The binder covered a surface of ClpS, the ATP-dependent Clp protease adapter protein from Campylobacterales, that ran from a helix near the N-terminus across a sheet bearing both hydrophobic and acidic side chains.

Target sequence: MPITIKMPMTLKSYLKIQVDTPKIYLVSILYDKYVSWEFCMRILKDVFHKNQEDAEAIAHEIVTNGEGFCGGYMLEIAETKAELVEELAKKEGFSLWCLVEEV

The starting design was a helical minibinder of 92 residues: SKEEVLEEAARLMQERIRKGGSKDILKGIIERALSRSKSNMLRIIFKRLLKKVEKGKSLEEKAQKAMRFLLRAPKEAVEVFLDVLRELKAAQ

Every structure and binding outcome here came from prediction, and none was measured.

At the start, the binder's third helix lay across the sheet, with M41, I44 and I45 against the target's L30 and W97 patch, and R48 paired with target E67 and E101. The fourth helix met target Y14 and L15, and its R72 reached target L75, V100 and E79. Each design was made from the best so far, called the working design, and all mutations were in the binder.

With A to F at position 10, predicted binding was essentially unchanged relative to the starting design. The alanine, in the first helix, had only grazed target T10 and Y14. The phenylalanine rested on target M9, but the added contact brought no clear benefit, and the mutation was not kept.

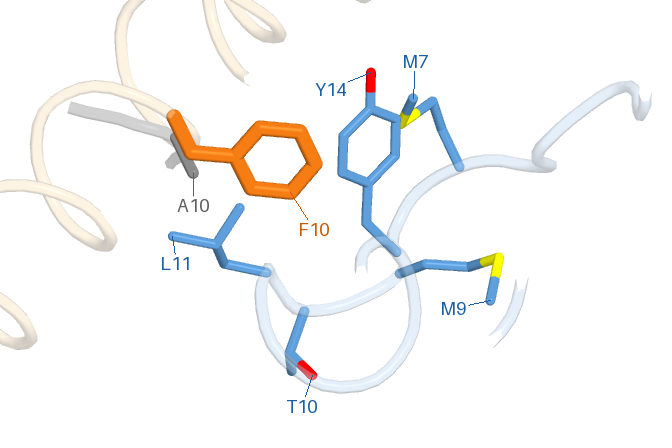
A to F at position 10, with the old side chain gray, the new one orange, and target M7, M9, T10, L11 and Y14 blue. Dashes in these pictures mark polar contacts in a single prediction; a bond that most other predictions lack is treated as absent in the text.

P to R at position 74 strengthened predicted binding to the target. Both side chains lay against target W97 from a binder loop, though arginine may suit the indole ring better through its long chain and positive charge. Elsewhere, binder N40 gained hydrogen bonds to target Y31 and D32. This became the working design.

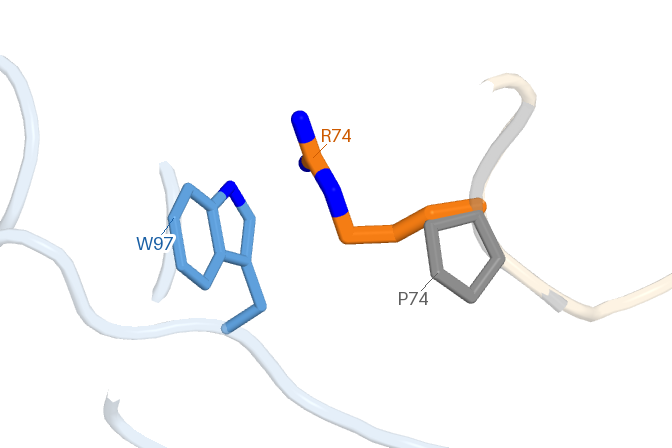
P to R at position 74, beside target W97.

Binding was evaluated for Q to W at position 64, which was predicted to hurt it. The tryptophan, in the fourth helix, kept the glutamine's contact with target Y14 and added M7 and P8. However, binder A10, A63 and M67 all lost contact with target Y14, suggesting that the large ring displaced its neighbours. The mutation was set aside.

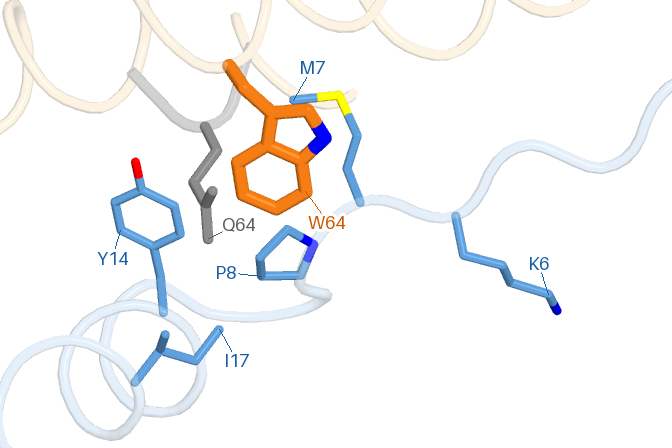
Q to W at position 64, with target M7, P8, Y14 and I17.

For A to F at position 10, Q to E at position 64 and R to P at position 74 together, the prediction was weaker binding than the working design. Binder F10 touched only target L11, where alanine had also met T10 and Y14, while binder E64 stayed on target Y14. Undoing the helpful arginine was a plausible cause, though the effects were not separated.

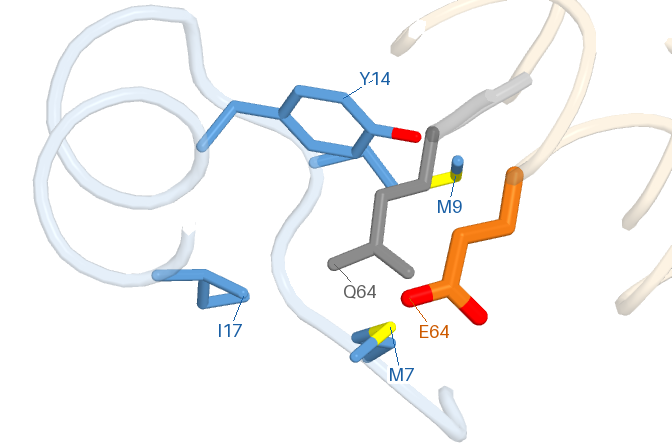
Q to E at position 64, with target M7, M9, Y14 and I17.

R to M at position 68, L to Q at position 71 and R to H at position 72 greatly weakened predicted binding, and the complex could not be modelled reliably. In the working design, binder R68 had paired with target E102, binder L71 had covered target L15, and binder R72 had lain against target Y25, L75 and V100. Losing any of these fourth-helix interactions could have contributed.

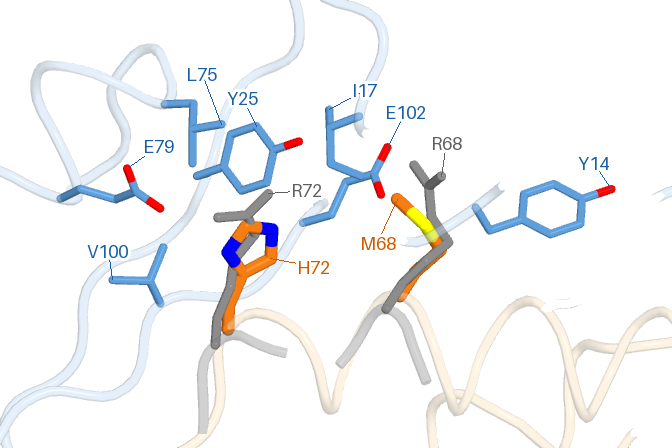
R to H at position 72 and R to M at position 68, with target Y14, Y25, L75, E79, V100 and E102.

Binding was next computed for R to H at position 72 alone, which hurt it severely and again left the binder's placement uncertain. This mutation was therefore sufficient for a large loss. Histidine is shorter and mostly neutral, so it probably could not match arginine's reach across target Y25, L75 and V100 toward acidic E79.

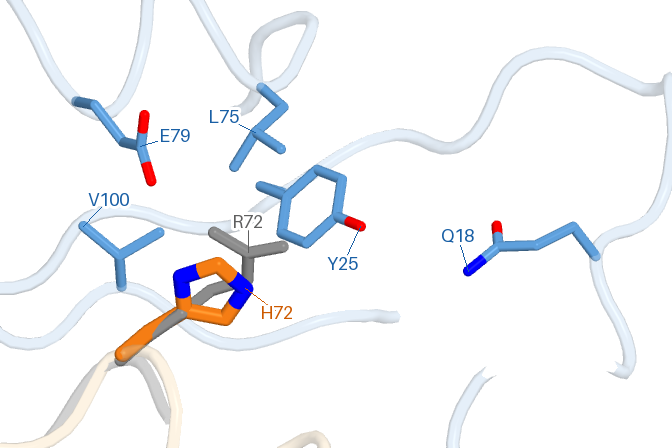
R to H at position 72, with target Q18, Y25, L75, E79 and V100.

With N to P at position 40, predicted binding fell relative to the working design. At the start of the third helix, the asparagine had hydrogen bonded to the backbone of target Y31 and, through its own backbone, to target D32. Proline, which cannot donate hydrogen bonds, merely leaned on D32, and binder M41 also lost its backbone bond there. These polar losses probably outweighed the new packing.

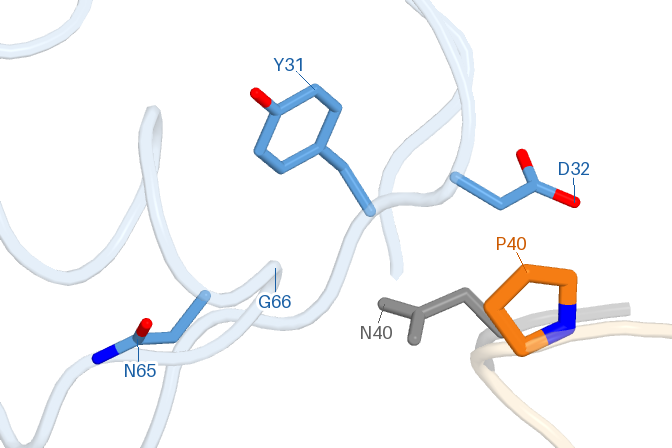
N to P at position 40, with target Y31, D32, N65 and G66.

K to Q at position 52, Q to E at position 64 and R to P at position 74 together weakened modelled binding. Binder Q52 kept the hydrogen bond to the backbone of target E102 but gave up the lysine's salt bridge to target E101. Binder E64 gained a hydrogen bond to target Q18, which apparently did not offset the other changes, including removal of binder R74.

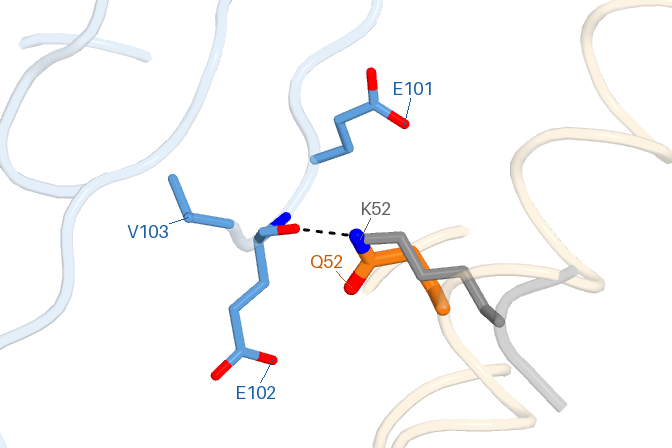
K to Q at position 52, with target E101, E102 and V103.

Binding was evaluated for R to V at position 11, R to A at position 48 and K to H at position 52, which were predicted to hurt it badly. No dependable arrangement of the complex emerged. Binder R11 had hardly reached the target, whereas R48 had formed salt bridges with target E67 and E101, and binder K52 with E101. Withdrawing positive charge from this acidic patch was the likeliest explanation.

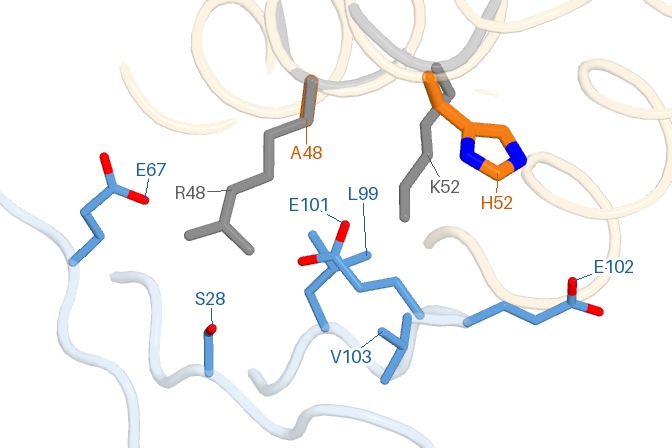
R to A at position 48 and K to H at position 52, overlaid on the earlier design's pose, with target S28, E67, L99, E101 and E102.

For R to F at position 72, the prediction was far weaker binding than the working design, with no trustworthy placement. Phenylalanine might seem suited to target Y25, L75 and V100, but its failure alongside histidine suggested that the site needed length, flexibility or charge that neither ring supplied.

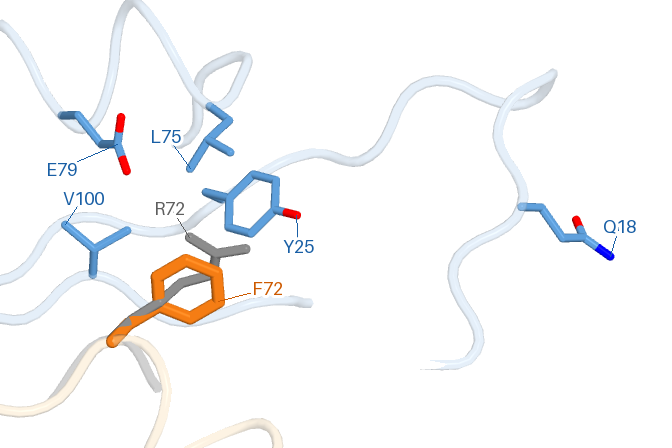
R to F at position 72, with target Q18, Y25, L75, E79 and V100.

M to P at position 41, K to Y at position 52 and Q to W at position 64 greatly strengthened predicted binding. Binder M41 had touched target W97 and made a backbone hydrogen bond to D32. The proline nestled against target L30, Y31, D32 and W97, and binder L42 and I45 also closed onto W97. Proline often fits a helix's first turn and may have seated this one better.

Binder Y52 lost the salt bridge to target E101 and only brushed E102, while binder W64 stayed on target Y14. The tryptophan had been unfavourable alone, and no single mutation could be credited here. All three joined R74 in the working design.

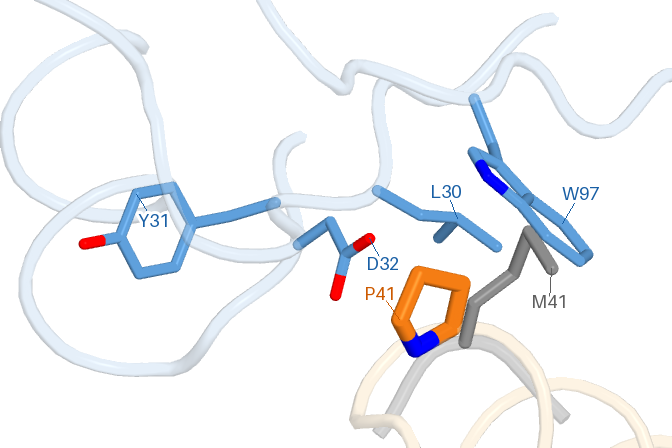
M to P at position 41, with target L30, Y31, D32 and W97.

Binding was computed for E to G at position 7, R to Y at position 48 and R to K at position 72, which hurt it sharply and left no reliable model of the complex. Binder E7 had been peripheral, although glycine can destabilise a helix. Tyrosine could not replace the salt bridges to target E67 and E101, and lysine may have reached target E79 less well. Their separate costs remained unknown.

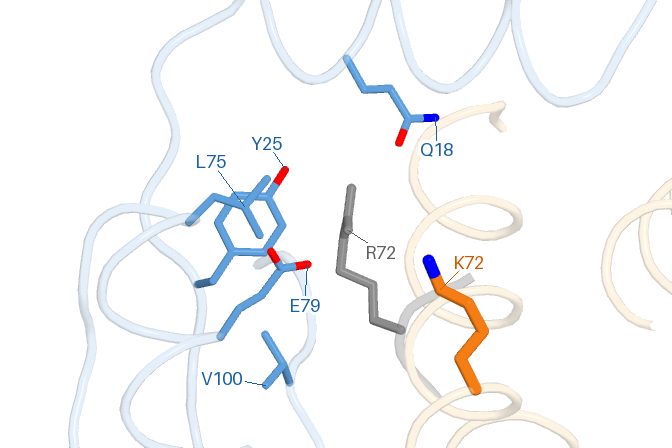
R to K at position 72, overlaid on the earlier design's pose, with target Y25, L75, E79 and V100.

With I to E at position 44, predicted binding dropped far below that of the working design. The isoleucine, in the third helix, had rested against target L30 and E67. Glutamate still touched L30 but brought a negative charge close to E67, so repulsion and the cost of burying a carboxylate probably explained the loss.

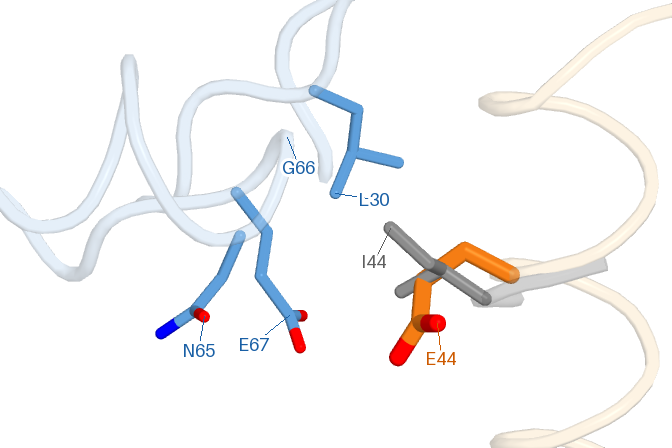
I to E at position 44, with target L30, N65, G66 and E67.

L to W at position 42 greatly weakened predicted binding, and the binder could no longer be placed with confidence. The leucine had sat against target W97, where the much larger indole may have had no room.

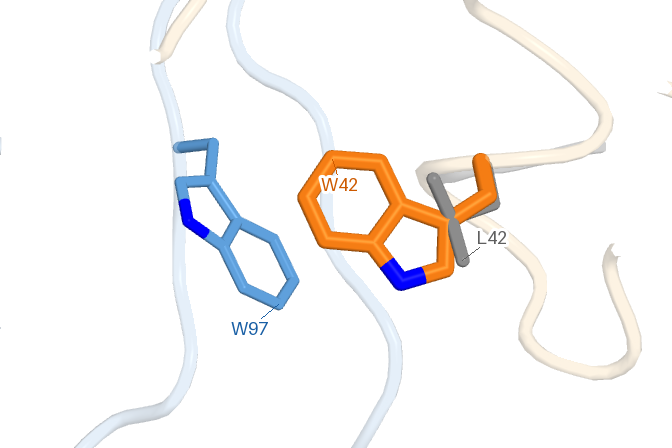
L to W at position 42, beside target W97.

Binding was evaluated again for A to F at position 10, which was now predicted to help. The alanine had no stable target contact in this background, whereas phenylalanine met target M7 and L11. Binder I17 and L59 also gained contact with target I5, and binder A63 with target M7. The ring seemed to complete a hydrophobic surface for the target's N-terminal segment, perhaps together with binder W64. It was carried into the working design.

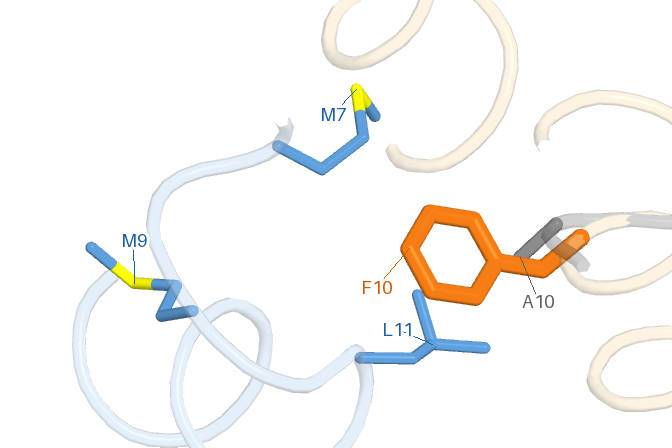
A to F at position 10, with target M7, M9 and L11.

For R to H at position 72 in this background, the prediction was weaker binding than the working design. This time the histidine held its place against target Y25, L75 and V100, but the salt bridge to target E79 became a hydrogen bond, suggesting that charge mattered beyond packing. Some distant contacts with target I5 and M7 also disappeared. Arginine was retained.

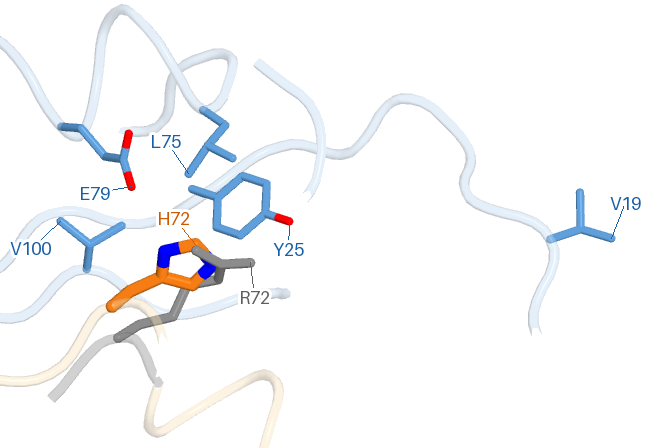
R to H at position 72, with target V19, Y25, L75, E79 and V100.

R to Q at position 18 left predicted binding about as it was. Neither side chain made a lasting contact with the target from this first-helix position, and the mutation was not kept.

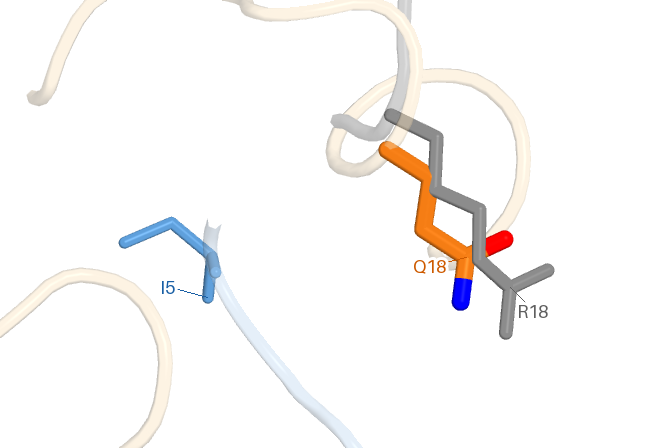
R to Q at position 18, with target I5.

The best design overall combined A to F at position 10, M to P at position 41, K to Y at position 52, Q to W at position 64 and P to R at position 74. Its interface was confidently modelled, and its predicted binding was far better than at the start.

Final sequence: SKEEVLEEAFRLMQERIRKGGSKDILKGIIERALSRSKSNPLRIIFKRLLKYVEKGKSLEEKAWKAMRFLLRARKEAVEVFLDVLRELKAAQ

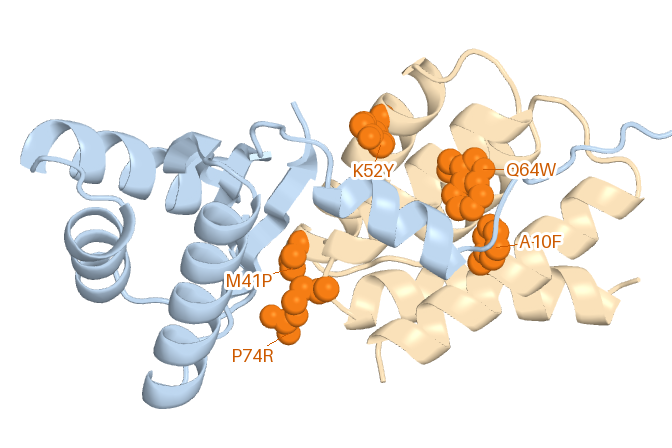
The whole final complex, with the target pale blue, the binder pale orange and the side chains that differ from the start as orange spheres.

The predictions favoured a binder that answered the target's acidic residues with long, positive side chains. The clearest case was binder R72, which crossed target Y25, L75 and V100 to pair with E79. Binder R74 finished against target W97 and E86. Binder R48 bridged target E67 and E101, although it was never mutated alone.

At the start of the third helix, they favoured hydrogen bonding from binder N40, followed by aliphatic P41, L42, I44 and I45 over target L30 and W97. Aromatic binder F10 and W64 covered target M7 and L11, but depended on context: F10 helped only in the later background, and W64 was accepted only alongside P41 and Y52. The changes to avoid, as predicted, were histidine or phenylalanine at binder position 72, proline at 40, tryptophan at 42, a negative charge at 44, and combinations that removed R48 or R74.